# Designing a minibinder against a cyanobacterial thioredoxin

A tryptophan stands out on the surface of thioredoxin, just before the pair of cysteines with which the protein reduces disulfides. That residue and the surrounding loops and helices formed the site for a 72-residue helical minibinder directed at thioredoxin from Cyanophyceae.

Target sequence: MALIVDEKTFVPEVLDASTPVLVNFWAPWCGLCRLVSPMLNRLNVESEEAIKLVSINADDNLRLANTYRLTSLPTIMVFRHGQVIYRLDEFKTHDELRNSIHELHTTLLSQYALSYGYSI

Starting binder sequence: DWERTIEKLIRFFDRLGLRSLVKLLEELLKLYEANSSEEAKDELLQKIYFEALRELNSSEWREFRKIFRKLQ

Folding the sequences together gives this model.
């Protein structure tokens, strides 16, 4: 389950996190945004929490929306060590959203789940 | 009540002289009346939202946001 984050908690929960953080910017009026949570739930389960999931309502967090120059929703960002390492936005269709998240999911599991969840 | 809400937004932007936003909202009304795809409506909602964010001052934004949230 994604942690709900706002402007007060963004620094400790996203920028200062010890793991990669996948941030989902959404808003209640955004139809495509409704599809994102189920897709990300698979990442959370398969990564065994090696990748932290964060949810930010852009409609209630305009300073963050401006800081990261959002122009569409959903916008998916991955942070590591306080830096944005992946950004996905400007989705037009359900298929485009699904394919892009699948590719990101595969990449993140390859890079981080094997490094974090399976090392002994 | 999308029709009533969209008509309120048209009046709001018309009073402010924001013709581009009025035109976008008139197009949105047509998409809703035609039962157009969710993708088409979402694309136009995105344009309206982010253009309003750029054009409105803080008090105008607060009024816009109250009305716009009723579309959901």
């Amino acid at each position: 389950m994604a942690l709900i984050v706002d402007e007060k908690t963004f620094v400790p929960e996203v920028l200062d996190a010890s793991t990669p953080v996948l941030v989902n910017f959404w808003a209640p009026w955004c139809g495509l945004c409704r599809l994102v949570s189920p897709m990300l739930n698979r990442l959370n389960v398969e990564s065994e929490e090696a990748i932290k999931l964060v949810s930010i309502n852009a409609d209630d967090n305009l300073r963050l929306a401006n800081t990261y120059r959002l122009t569409s929703l959903p916008t998916i960002m991955v942070f590591r060590h306080g830096q944005v390492i992946y950004r996905l936005d400007e989705f037009k269709t359900h298929d485009e959203l699904r394919n892009s998240i699948h590719e990101l999911h595969t990449t993140l599991l390859s890079q981080y789940a094997l490094s974090y969840g399976y090392s002994i | 009540d999308w029709e009533r809400t969209i008509e309120k937004l048209i009046r709001f932007f018309d009073r402010l002289g924001l013709r581009s936003l009025v035109k976008l909202l008139e197009e949105l009304l047509k998409l809703y009346e035609a039962n157009s795809s969710e993708e088409a409506k979402d694309e136009l909602l995105q344009k309206i939202y982010f253009e309003a964010l750029r054009e409105l001052n803080s008090s105008e934004w607060r009024e816009f946001r109250k009305i716009f949230r009723k579309l959901q």

All structures and outcomes here were computed, and none was measured in an experiment.

In the starting model, binder helices 3 and 4 lay around the target's Trp29. Helix 3 also met the target loop from Leu70 to Leu73, while helix 4 faced the target's acidic Asp59 and Asp60. Each trial made one mutation in the incumbent, the best design so far.

## 1. Phe50 to Val

Phe50, on binder helix 3, rested against the target's Leu70, Thr71, Ser72 and Leu73. Relative to the incumbent, changing it to Val did not appreciably alter the predicted association.

Valine reached only Thr71 of that loop. Elsewhere, the binder's Tyr49 lost its hold on target Asp59, while the binder's Leu53 gained contact with target Ala65 and Asn66. Such shifts may have offset one another. Phe50 was kept.

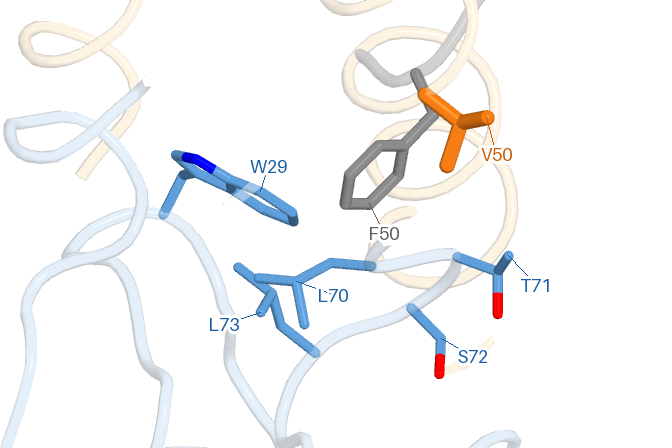
Phe50 to Val beside target Trp29 and Leu70 to Leu73, with the old side chain gray, the new one orange and the target's residues blue. Here and below, any dashes link polar atoms that lie close in one sampled model; a bond that most other predictions lack is treated as absent in the text.

## 2. Tyr49 to Ile

Tyr49, on binder helix 3, touched the target's Trp29 and Asp59 and formed a hydrogen bond with the latter. The predicted outcome of replacing it with Ile was a large loss of binding.

The mutant could not be placed reliably on the target, so its contacts were unknown. Isoleucine has neither a ring to lay against tryptophan nor a hydroxyl to offer aspartate, and either absence could have mattered. Tyr49 stayed.

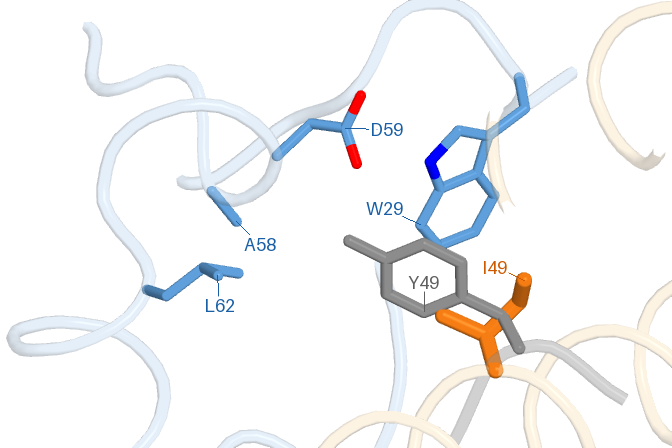
Tyr49 to Ile, with target Trp29, Ala58, Asp59 and Leu62.

## 3. Arg65 to Trp

Arg65, on binder helix 4, formed salt bridges with the target's Asp59 and Asp60, and also lay against Asp59 and hydrogen-bonded to its backbone. Mutation to Trp was predicted to be unfavorable for binding.

No dependable arrangement of the complex emerged. A bulky, rigid indole may have been hard to accommodate beside this acidic patch. The incumbent stood.

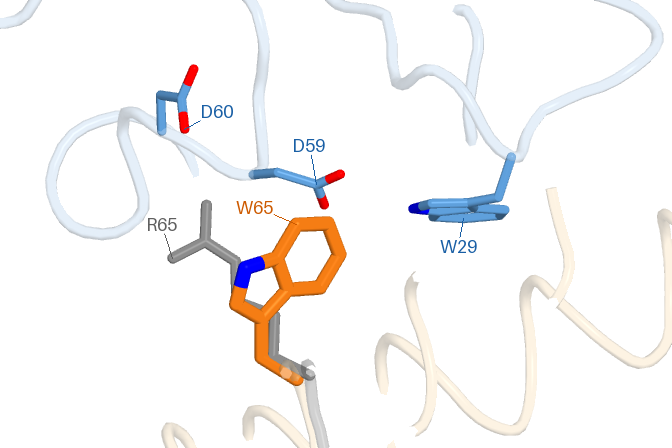
Arg65 to Trp, with target Trp29, Asp59 and Asp60.

## 4. Gln46 to Asn

Gln46, on binder helix 3, sat against the target's Trp29, Ser72 and Leu73 and hydrogen-bonded to the Leu73 backbone. Shortening it to Asn greatly strengthened the modelled association relative to the incumbent.

Asparagine kept that bond and the packing against Trp29 and Ser72. The binder's Asp42 gained contact with target Gly31 and a bond to the backbone of target Leu32, and the binder's Phe50 now reached Trp29. An amide shorter by one methylene probably let the helix settle more snugly. This design became the incumbent.

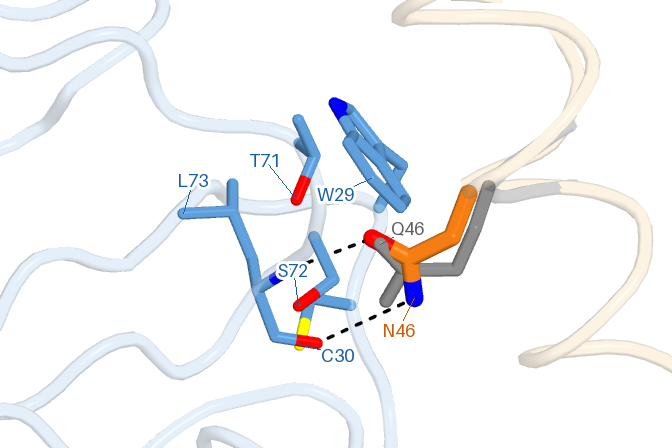
Gln46 to Asn, with target Trp29, Cys30 and Thr71 to Leu73.

## 5. Asp42 to His

Asp42, on binder helix 3, touched the target's Gly31 and hydrogen-bonded to the backbone there and at Leu32. The computed outcome of changing it to His was a loss of binding.

Histidine leaned on target Leu32 and bonded instead to the target backbone at Leu73 and Phe91, while the binder's Phe50 left target Trp29. Backbone NH groups near the start of a helix welcome an acceptor, and the new bonds may not have repaid the loss of that arrangement around Gly31. Asp42 was retained.

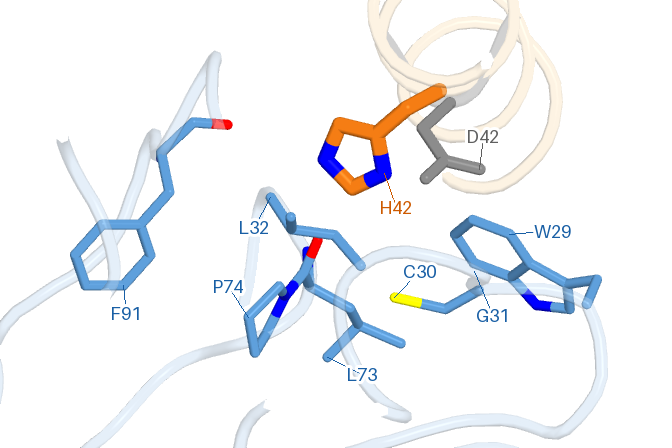
Asp42 to His, with target Trp29 to Leu32, Leu73, Pro74 and Phe91.

## 6. Asn46 to Val

The binder's Asn46 lay against target Trp29 and Ser72 and bonded to the backbone of target Leu73. Mutation to Val was predicted to be strongly unfavorable for binding.

Only the Ser72 contact survived, and the binder's Leu45 and Phe50 also parted from Trp29. Valine's side chain cannot form hydrogen bonds, so the helix had probably lost a polar anchor. Asn46 remained.

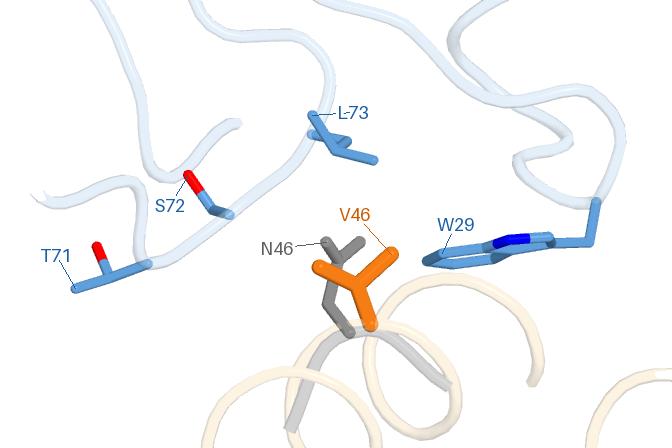
Asn46 to Val, with target Trp29 and Thr71 to Leu73.

## 7. Arg65 to Thr

The binder's Arg65 still paired with target Asp59 and Asp60 and bonded to the Asp59 backbone. Relative to the incumbent, replacing it with Thr strengthened the predicted association.

Threonine simply rested against Asp59. The binder's Tyr49 gained a bond to the Asp59 backbone and contact with target Ala58 and Leu73, although the binder's Phe50 and Gln72 stopped packing against target Trp29. A small neighbor may have let Tyr49 seat itself better, outweighing the lost salt bridges, whereas tryptophan would have offered no such room. The new incumbent carried Asn46 and Thr65.

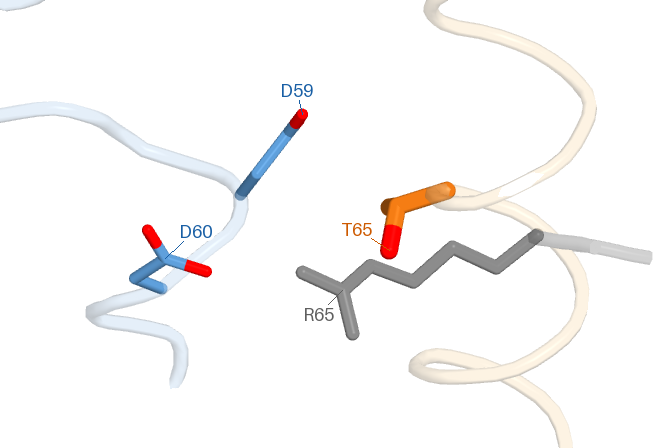
Arg65 to Thr, with target Asp59 and Asp60.

## 8. Leu45 to Met

Leu45, on binder helix 3, bordered the target's Trp29. The modelled outcome of changing it to Met was no real change in binding.

Methionine touched the same tryptophan, suggesting that a nonpolar side chain of similar volume could do the same job. The incumbent kept Leu45.

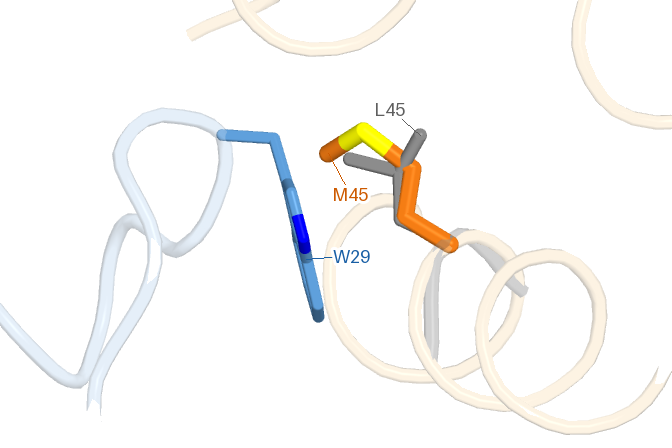
Leu45 to Met, with target Trp29.

## 9. Leu53 to Ile

Leu53, farther along binder helix 3, met the target's Leu62. Exchanging it for Ile was predicted to be neutral for binding.

Isoleucine preserved the contact, so this hydrophobic spot seemed indifferent to where the side chain branched. The mutation was not carried forward.

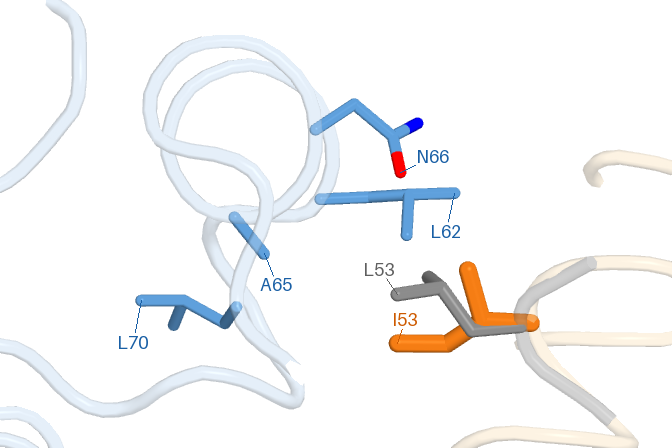
Leu53 to Ile, with target Leu62, Ala65, Asn66 and Leu70.

## 10. Asp42 to Gln

The binder's Asp42 held the target backbone at Gly31 and Leu32. Compared with the incumbent, mutation to Gln left the computed association essentially unaltered.

Glutamine bonded to the target backbone at Gly31 and Leu73 and lay against Leu32. A negative charge therefore seemed dispensable. Unlike histidine, glutamine preserved the Gly31 bond, which may explain why it was tolerated. Asp42 stayed in place.

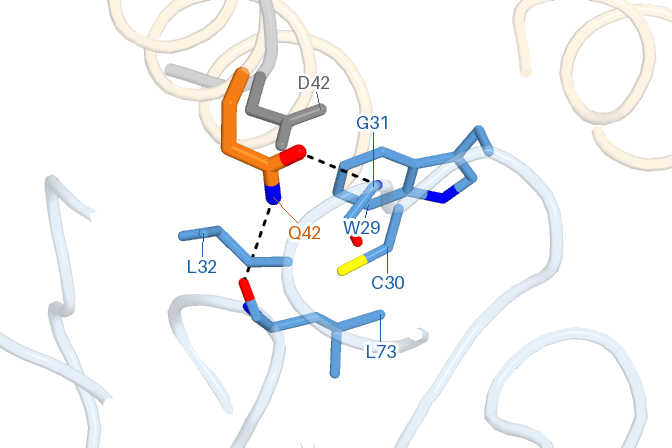
Asp42 to Gln, with target Trp29 to Leu32 and Leu73.

## 11. Phe68 to Ile

Phe68, on binder helix 4, pressed against the target's Trp29. The predicted outcome of substituting Ile was no meaningful change in binding.

Isoleucine still met Trp29, and the binder's Glu38 gained contact with target Gly31 and a salt bridge to target Arg34. An aromatic ring was apparently not essential, though the added contacts could have masked a cost. The incumbent was unchanged.

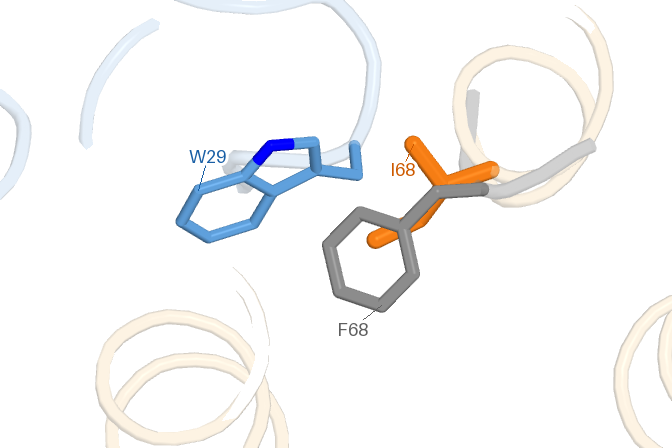
Phe68 to Ile, with target Trp29.

## 12. Phe68 to Ala

Here the binder's Phe68, whose ring lay against target Trp29, was cut back to Ala. The mutation was computed to be strongly unfavorable for binding.

Alanine only grazed the tryptophan, and the binder's Tyr49 traded contact with target Ala58 for target Ala27. A methyl group probably left empty a space that phenylalanine or isoleucine could fill. Phe68 was kept.

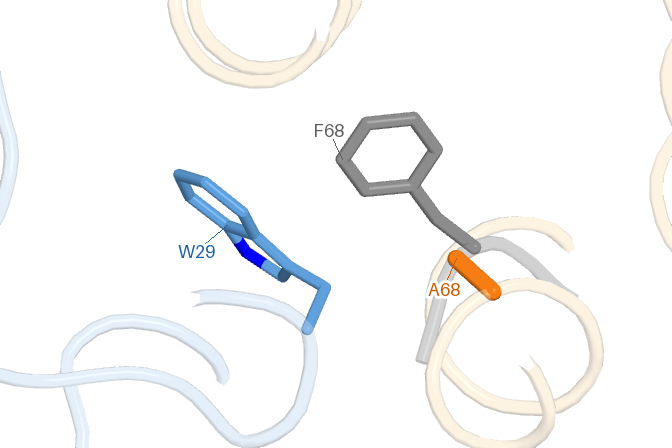
Phe68 to Ala, with target Trp29.

## 13. Asn46 to Glu

The binder's Asn46 offered a neutral amide to the target's Leu73 backbone while touching target Trp29 and Ser72. Relative to the incumbent, changing it to Glu weakened the predicted association.

Glutamate kept these contacts but brought its negative charge near the target's Glu90, and the binder's Asp42 lost its bonds to target Gly31 and Leu32. Both repulsion and the extra length may have contributed. Asn46 was retained.

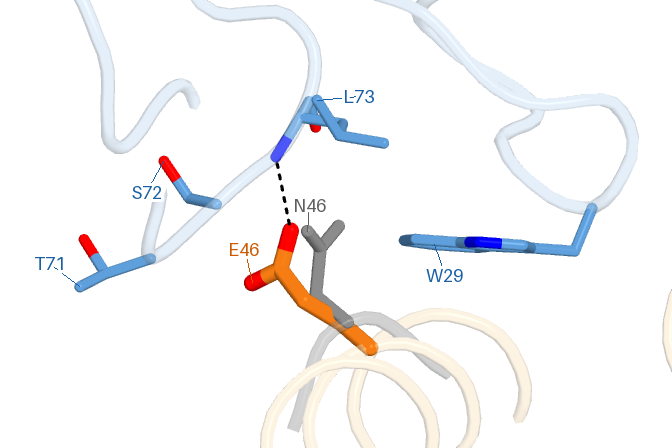
Asn46 to Glu, with target Trp29 and Thr71 to Leu73.

## 14. Phe50 to Leu

The binder's Phe50 spanned the target loop from Leu70 to Leu73. The modelled outcome of replacing it with Leu was a large loss of binding.

Leucine reached the rest of that stretch but missed Leu73. This alone did not explain the result, because valine had given up more of the loop at no evident cost. Valine was tried before Asn46 and Thr65 were present, so the ring may have mattered more in the later interface. Phe50 remained.

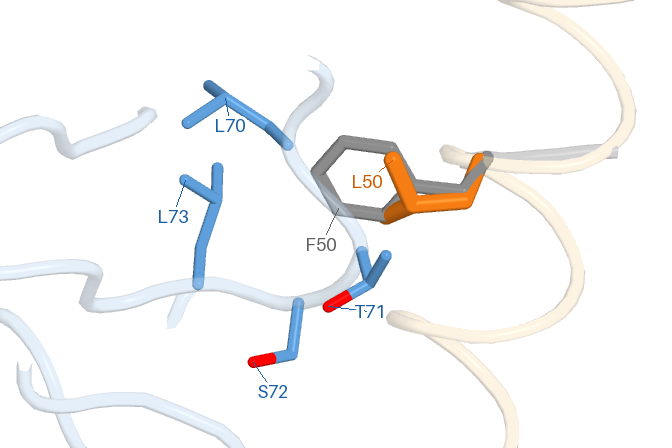
Phe50 to Leu, with target Leu70, Thr71, Ser72 and Leu73.

## 15. Asn46 to Leu

The binder's Asn46, beside target Trp29 and Ser72 and bonded to the target's Leu73 backbone, was changed to the similarly shaped but nonpolar Leu. This was predicted to be highly unfavorable for binding.

Leucine touched Trp29 and Leu73 without a hydrogen bond, and the binder's Asp42 lost its bonds to target Gly31 and Leu32. As with valine, hydrophobic contact apparently could not replace the polar anchor. The incumbent stood.

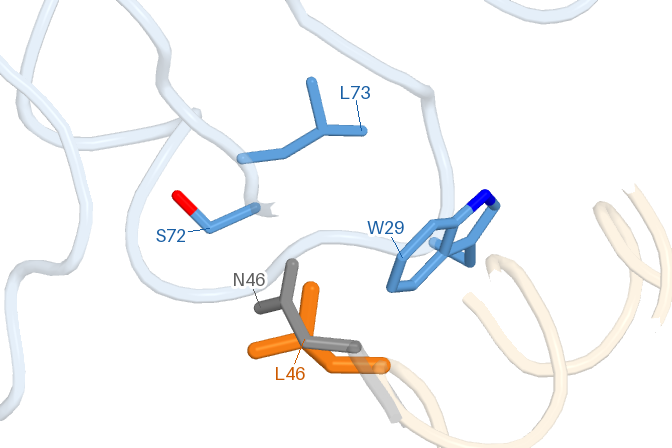
Asn46 to Leu, with target Trp29, Ser72 and Leu73.

## 16. Phe68 to Trp

The binder's Phe68, in contact with target Trp29, was enlarged to Trp. Relative to the incumbent, this greatly weakened the computed association.

The new ring still met Trp29, but the binder's Tyr49 lost contact with target Ala58 and Leu73, along with its bond to the target's Asp59 backbone. These were the interactions that had arrived with Thr65, and the extra bulk probably unseated the tyrosine. Phe68 stayed.

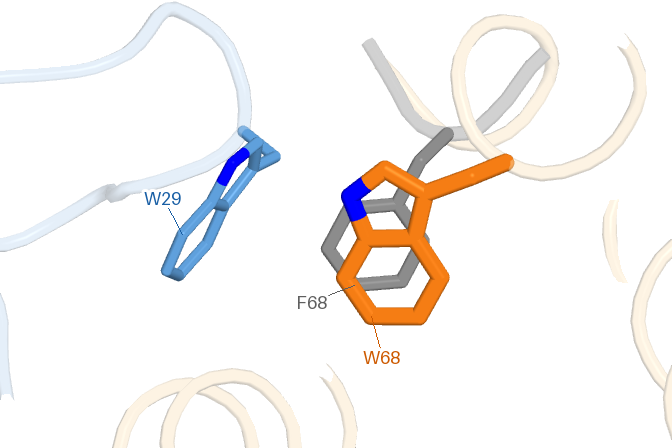
Phe68 to Trp, with target Trp29.

## The resulting design and what the target wants

The best design carried Gln46 to Asn and Arg65 to Thr, and its predicted binding was far better than that of the starting design.

Final binder sequence: DWERTIEKLIRFFDRLGLRSLVKLLEELLKLYEANSSEEAKDELLNKIYFEALRELNSSEWREFTKIFRKLQ

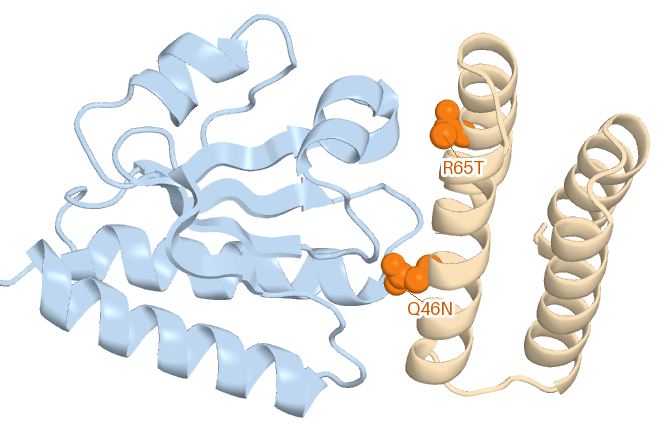
The final complex, with the target pale blue, the binder pale orange and the mutated side chains, Asn46 and Thr65, as orange spheres.

The predictions favored a binder that surrounded the target's Trp29 with fitted side chains and hydrogen-bonded to the backbone nearby. At binder position 46 they preferred a short, neutral amide directed at the target's Leu73 backbone. At position 42 they accepted Asp or Gln, both of which bonded to target Gly31. The binder's Tyr49 linked target Trp29 to Asp59, and the small Thr did best at nearby binder position 65, even though Arg offered salt bridges.

For nonpolar packing, the predictions favored a medium-sized side chain, Phe or Ile, at binder position 68 and, in the later interface, Phe at 50. They tolerated conservative swaps at 45 and 53. They disfavored nonpolar or acidic residues at 46, His at 42, Ile at 49, Leu at 50, Trp at 65, and side chains as small as Ala or as large as Trp at 68.